Mutating a nanobody against clostridial holo-[acyl-carrier-protein] synthase

The nanobody started out covering a mostly helical patch of holo-[acyl-carrier-protein] synthase from Clostridia, where a proline and an isoleucine offered nonpolar surface among charged and polar side chains. All structures and binding outcomes here came from computation, and none was measured.

Target sequence: MRILNGIDIIRISRIKNIIEKFGDKFINRVFLPNEIKYCESRGNKAIHYAVRIAAKEAVAKALGTGISKDISWKDIEVVNNDTGKPEVILHNEAKNVLKRMGGYDVSLSLSHEGNNAVAQVIILIKS

Starting nanobody: QVQLQESGGGLVQAGGSLRLSCAVSGITVSDAFMYWYRQAPGKQRELVAIIDPDDFIRYADSAKGRFTISRDNTKNTVYLQMDNLKPEDTAVYYCNALKKRKVYWGQGTQVTVSS

Computed backbone of the complex, before any changes:
């Protein structure tokens, strides 16, 4: 059994400013419809967008791929289960990469404090 | 009130063609990101095609070369021309829009491709 991890930290104000400047063009590039619906339902929307960007970066780091031509922002989806716990759904090539490496569990944790949003991802790999 | 109404679905034999329409009211299609999604039974909803406000078009790999998204601004309508249909294209097809951070969905139209 192997463990892969990824972590990312991002400034919430940076994400807020990008969204204010580029609007729907940025949102369409990065987020899936259910992520947009969730973030727009929250009081402080910028926090929720920021932690999702951090999560997508953290997942890409844990996969060893980064965000690239082959694995886009939209291939990594952050969802909240019935208890509010964040989880990751992988799509397309990101899902295939996980399968090829023998990944069978992906764990996500999100947090924010002040102007910082952080995400940590742990992937369990069958050996 | 924003409404997206799909039409043009139905039963078609493999190799055939269908043209889906999404009639839109409450927003202007030239000002929005317009999408076609589809969902087969037991599968996740997946992107098929997108046309953005500056006419940039993208297709999912499964749609490239067979499907064409287009927009008629005078009718405020988005189309999906589907050619060379395969049984794997059987799904409910949804029109979707993003404007000013709001997401809108249509009811969906069933496409069934028989072999």
């Amino acid at each position: 059994m192997r463990i892969l991890n990824g972590i990312d930290i991002i400034r919430i104000s940076r994400i807020k400013n990008i969204i204010e400047k580029f609007g729907d063009k940025f949102i369409n590039r990065v987020f899936l419809p259910n992520e947009i619906k969730y973030c727009e339902s929250r009081g402080n929307k910028a926090i929720h967008y920021a932690v999702r960007i951090a999560a997508k970066e953290a997942v890409a780091k844990a996969l060893g791929t980064g965000i690239s031509k082959d694995i886009s922002w939209k291939d990594i989806e952050v969802v909240n289960n019935d208890t509010g716990k964040p989880e990751v759904i992988l799509h397309n090539e990101a899902k295939n990469v996980l399968k090829r490496m023998g990944g069978y569990d992906v764990s996500l944790s999100l947090s924010h404090e002040g102007n910082n949003a952080v995400a940590q991802v742990i992937i369990l790999i069958k050996s | 009130q924003v409404q997206l109404q799909e039409s043009g679905g139905g039963l078609v034999q493999a190799g055939g063609s269908l043209r889906l329409s999404c009639a839109v009211s409450g927003i202007t299609v030239s000002d929005a990101f317009m999408y076609w999604y589809r969902q087969a039974p037991g599968k996740q909803r997946e992107l098929v095609a997108i046309i953005d406000p500056d006419d940039f078009i993208r297709y999912a790999d499964s749609a490239k070369g067979r499907f064409t998204i287009s927009r008629d601004n005078t009718k405020n309508t988005v189309y999906l021309q589907m050619d060379n249909l395969k049984p794997e294209d059987t799904a409910v097809y949804y029109c979707n829009a993003l404007k000013k951070r709001k997401v809108y969905w249509g009811q969906g139209t069933q496409v069934t491709v028989s072999s």

Numbering runs sequentially along each chain, without an antibody scheme. In the starting model, the binder's CDR1 lay against target Asp24, Lys25 and Asn28, its CDR3 reached from target Asp24 across Pro33 and Ile36 to Glu40, and its framework touched target Pro33 and Ile89.

1. The design p.Phe33Leu + p.Leu98Tyr + p.Val103Ile ranked far worse than the start. Binder Phe33 in CDR1 had covered target Asp24, Lys25 and Asn28. In CDR3, Leu98 had met target Asp24, Asn28 and Ile36, and Val103 had met target Pro33 and Ile36. The variant could not be placed reliably, so its new contacts were unknown.

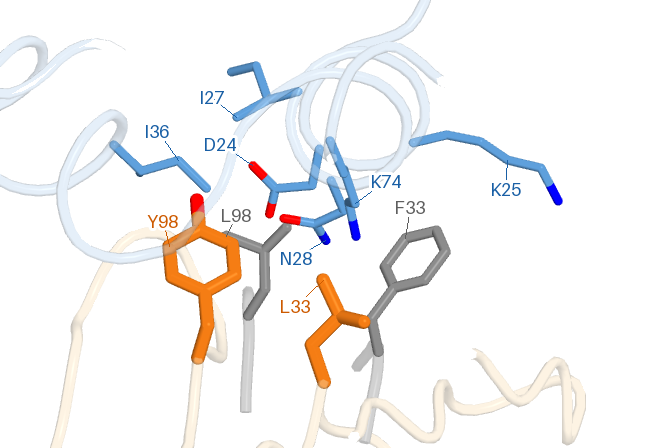
Binder p.Leu98Tyr + p.Phe33Leu near target Asp24, Asn28 and Ile36, with old side chains gray, new ones orange and target residues blue. Dashes in these pictures mark polar contacts in a single prediction; the text counts only contacts that most of the models share.

2. With p.Phe33Leu + p.Arg58Thr, predicted binding was much weaker than at the start. Binder Arg58 in CDR2 had no stable target contact, which suggested that losing the broad Phe33 ring mattered more. No dependable model of the complex emerged to confirm that.

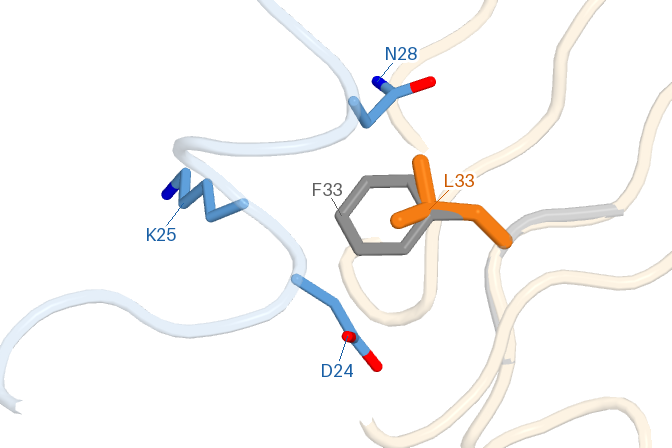
Binder p.Phe33Leu, overlaid on the earlier pose, beside target Asp24, Lys25 and Asn28.

3. The pair p.Ile50His + p.Leu98Tyr scored far below the start. Binder Ile50 in CDR2 had only grazed target Asn28, whereas Leu98 was well engaged. Tyrosine may have been too bulky at 98, but it was never tested alone, and the binding geometry was uncertain.

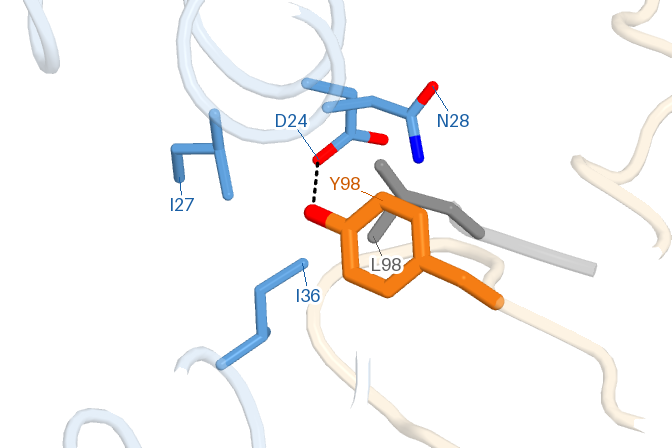
Binder p.Leu98Tyr among target Asp24, Ile27, Asn28 and Ile36.

4. On its own, p.Lys99Arg was predicted to be beneficial and was carried forward. This CDR3 position kept its positive charge and only brushed target Asp24 before and after, so the contacts did not explain the gain.

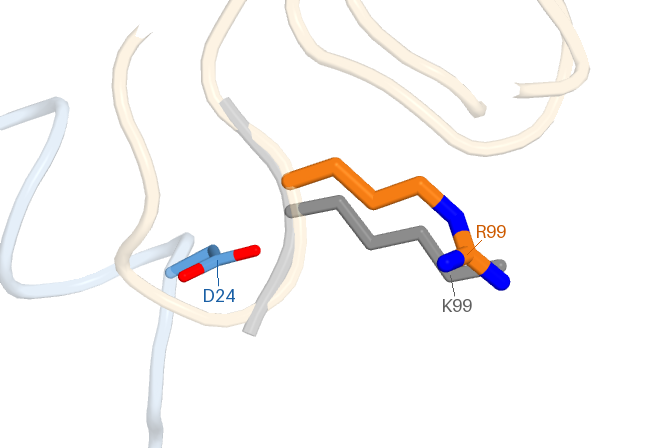
Binder p.Lys99Arg next to target Asp24.

5. Adding p.Phe33Trp + p.Leu98Asn + p.Lys100Leu gave a design that ranked far worse than design 4. It enlarged the CDR1 ring, made a hydrophobic CDR3 contact polar and removed the charge of binder Lys100, whose backbone had hydrogen-bonded to target Asp24. Any of these could have hurt, and no trustworthy pose was available to separate them.

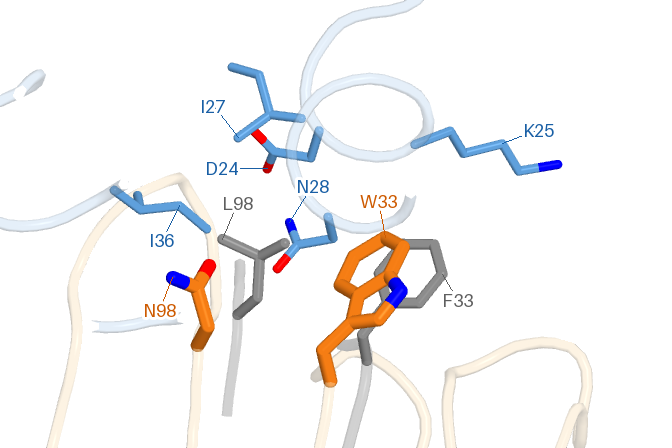
Binder p.Phe33Trp + p.Leu98Asn with target Asp24, Lys25, Asn28 and Ile36.

6. The combination p.Asp31Ser + p.Leu98Val scored above design 4 and became the best design so far. Binder position 31 in CDR1 had no lasting contact either way. The shorter Val98 left target Asp24, Asn28 and Ile36 for Pro33, and the nanobody shifted. Binder Phe33 let go of target Asp24 and Lys25. Binder Tyr35 moved its hydrogen bond from target Asn28 to Lys74 and settled against Pro33, while framework Asp61 gained a backbone hydrogen bond to target Asn92. Valine plausibly allowed this reseating, although it was not tested separately.

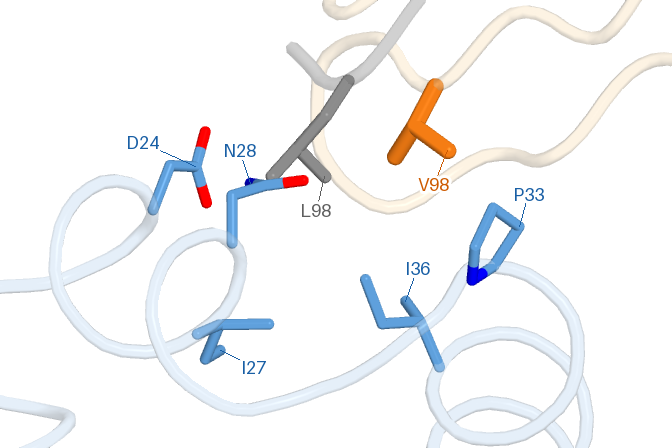
Binder p.Leu98Val amid target Asp24, Asn28, Pro33 and Ile36.

7. Predicted binding was much weaker with p.Val103Met than for design 6. Binder Val103 had rested on target Pro33, Ile36 and Lys37, and methionine exchanged the Ile36 contact for Asn34. A compact, branched side chain apparently fitted this nonpolar spot better than a long, flexible one.

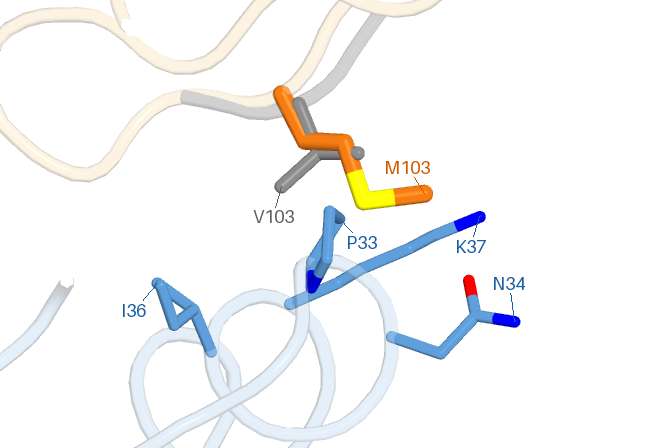
Binder p.Val103Met by target Pro33, Asn34, Ile36 and Lys37.

8. The mutation p.Tyr35Val was predicted to be strongly deleterious relative to design 6. This CDR1 tyrosine had both leaned on target Pro33 and hydrogen-bonded to Lys74. Valine lacks the reach and the hydroxyl, a likely reason why no convincing complex was found.

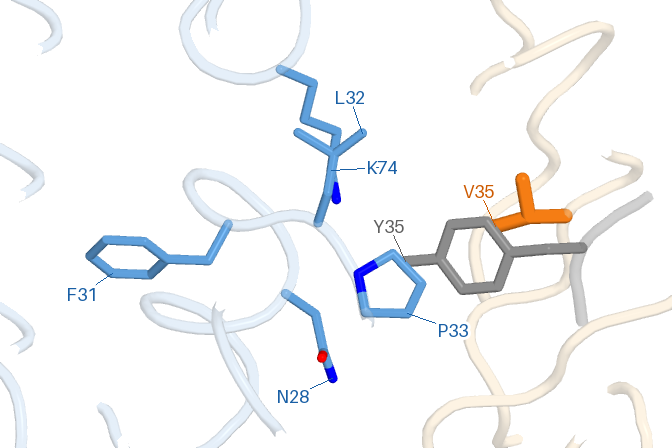
Binder p.Tyr35Val with target Asn28, Pro33 and Lys74.

9. The design p.Phe33Leu + p.Ile50Tyr + p.Arg101Asn scored far below design 6. Binder Leu33 still touched target Asn28, and Tyr50 lay against target Lys74, which isoleucine had hardly reached. In CDR3, Arg101 had formed salt bridges with target Asp24 and Glu40 and contacted Ile27. Asn101 touched both acids but lost the bridges and Ile27. Giving up a long, positive side chain there probably hurt, though the other mutations may have contributed.

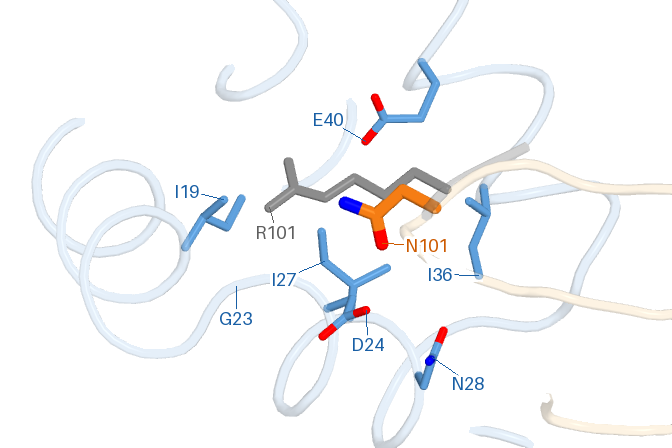
Binder p.Arg101Asn near target Asp24, Ile27 and Glu40.

10. With p.Val103Phe, the nanobody ranked far worse than design 6. Its placement was unreliable, but the ring was presumably too large for valine's place against target Pro33, Ile36 and Lys37, in keeping with the methionine result.

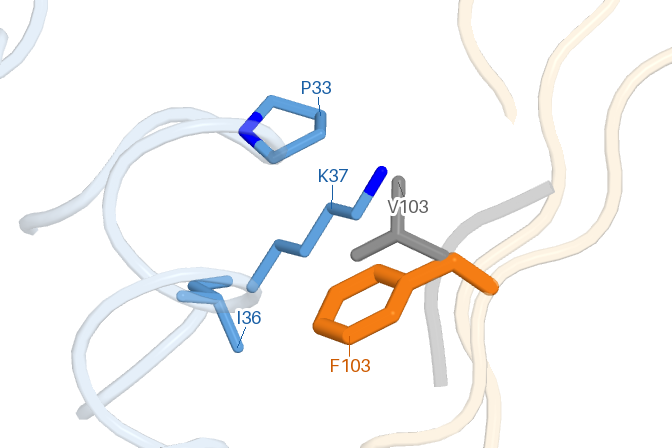
Binder p.Val103Phe beside target Pro33, Ile36 and Lys37.

11. Introducing p.Arg58Trp made predicted binding much weaker than that of design 6. Binder Arg58 had sat near the like charge of target Lys74. Tryptophan removed that pairing and contacted target Asn92, while binder Asp52 gained a salt bridge to target Arg29. These changes looked favorable and left the loss unexplained.

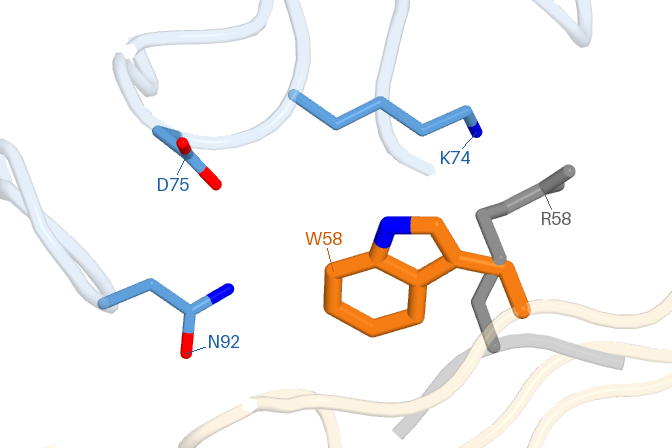
Binder p.Arg58Trp with target Lys74, Asp75 and Asn92.

12. The pair p.Phe56Tyr + p.Ile57Thr was predicted to be roughly neutral, so design 6 was retained. Neither CDR2 position held a consistent target contact before or after, which probably left the new hydroxyls little to do.

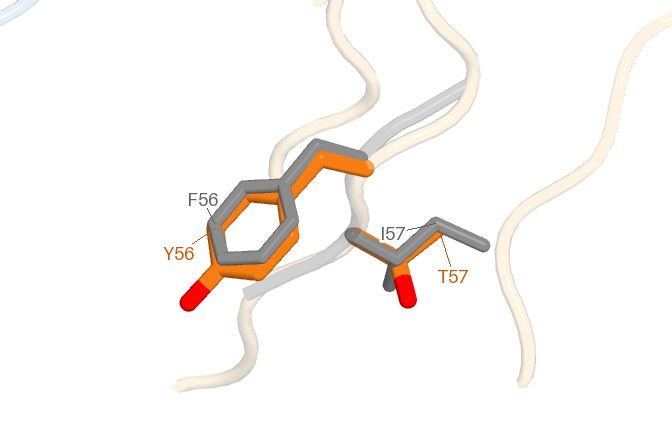
Binder p.Phe56Tyr + p.Ile57Thr, with no target residue close enough to draw.

13. Combining p.Val98Leu + p.Lys100Asn + p.Val103Pro scored far below design 6. Both CDR3 valines had rested on target Pro33, while binder Lys100 had only skimmed target Asp24. Proline may have distorted the backbone, or leucine opposed the shifted seating, but the complex was too uncertain to tell.

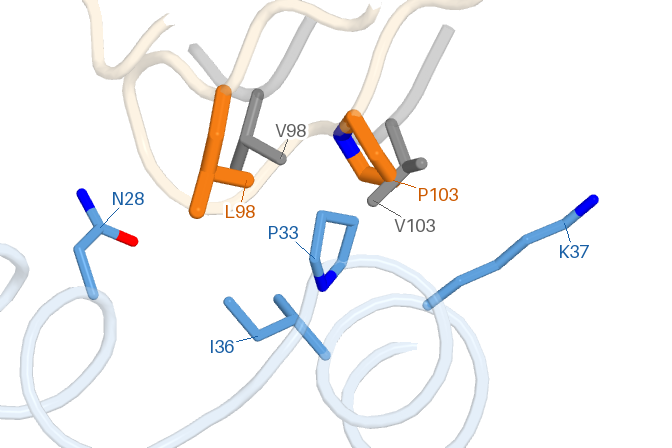
Binder p.Val98Leu + p.Val103Pro near target Asn28, Pro33, Ile36 and Lys37.

14. The design p.Phe33Tyr + p.Ile50Glu + p.Arg101Lys ranked better than design 6, and all three mutations were kept. Binder Tyr33 preserved the contact with target Asn28, and Glu50 turned a marginal approach to target Lys74 into a salt bridge. Binder Lys101 stayed against target Ile27 and Glu40 without arginine's salt bridges, and binder Lys100 regained its backbone hydrogen bond to target Asp24. The new charge pair was a plausible contributor, but no variant isolated it.

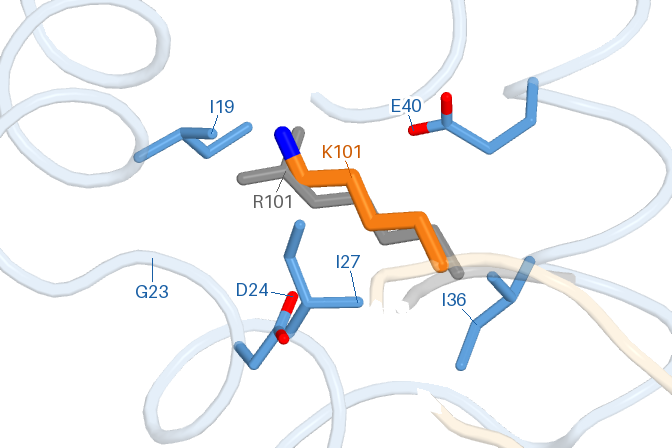
Binder p.Arg101Lys among target Asp24, Ile27 and Glu40.

15. Against design 14, p.Tyr35Met + p.Arg58His was predicted to be strongly deleterious. Binder Met35 lost tyrosine's hold on target Pro33 and Lys74, only grazing Asn28 and Lys74. Binder Arg58 had by now formed a salt bridge with target Asp75, which histidine did not replace. Framework Asp61 also lost target Asn92 and Asn96. New contacts from binder Tyr33 to target Asp24 and Lys25, and from binder Glu50 to target Asn28, apparently could not compensate.

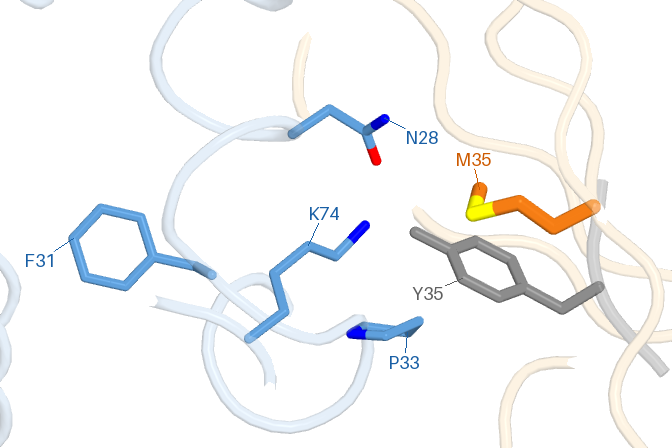
Binder p.Tyr35Met by target Asn28, Phe31, Pro33 and Lys74.

16. With p.Tyr33Arg + p.Tyr35Pro + p.Val98Ala, the nanobody ranked far worse than design 14. Both CDR1 rings were removed and the CDR3 valine was trimmed, probably stripping away contact with target Asn28, Pro33 and Lys74. No credible bound arrangement was obtained.

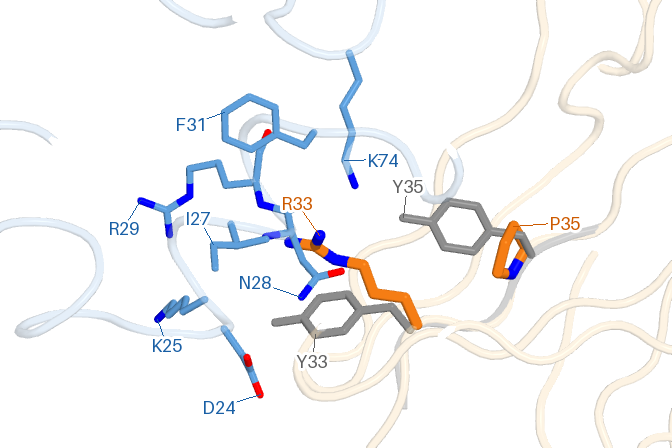
Binder p.Tyr33Arg + p.Tyr35Pro, overlaid on the earlier pose, near target Asp24, Asn28 and Lys74.

The best overall was design 14, which ranked far better than the start and had a confidently predicted interface. It carried p.Asp31Ser + p.Phe33Tyr + p.Ile50Glu + p.Leu98Val + p.Lys99Arg + p.Arg101Lys.

Final nanobody: QVQLQESGGGLVQAGGSLRLSCAVSGITVSSAYMYWYRQAPGKQRELVAEIDPDDFIRYADSAKGRFTISRDNTKNTVYLQMDNLKPEDTAVYYCNAVRKKKVYWGQGTQVTVSS

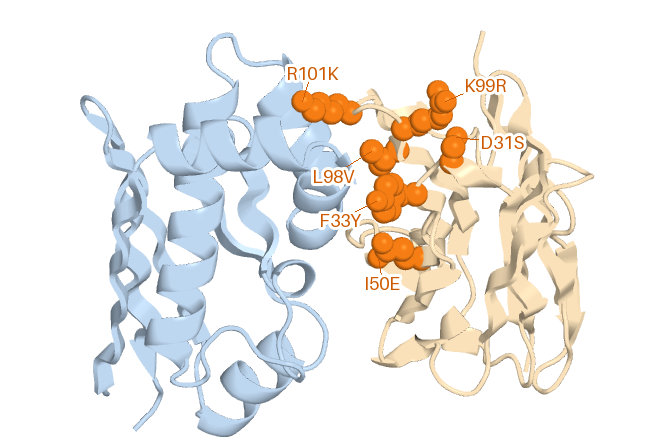
The final complex, with the target pale blue, the binder pale orange and side chains that differ from the start as orange spheres.

The predictions favored a binder that surrounded target Pro33 with Tyr35, Tyr37, Asn96, Val98 and Val103. Single mutations most clearly supported tyrosine at binder 35, which also reached target Lys74, compact valine at 103 and arginine at 58. Around this core, the preferred design matched charges, pairing binder Glu50 with target Lys74 and binder Arg58 with target Asp75, while framework Asp61 hydrogen-bonded to target Asn92 and Asn96. Arginine was favored at binder 99 for no evident reason.

Combined mutations pointed more tentatively to phenylalanine or tyrosine at binder 33, valine at 98, and a long, positive side chain at 101 beside target Ile27 and Glu40. The predictions argued against enlarging binder 103, removing the ring at 35 or replacing the arginine at 58, even when a substitution created new contacts elsewhere.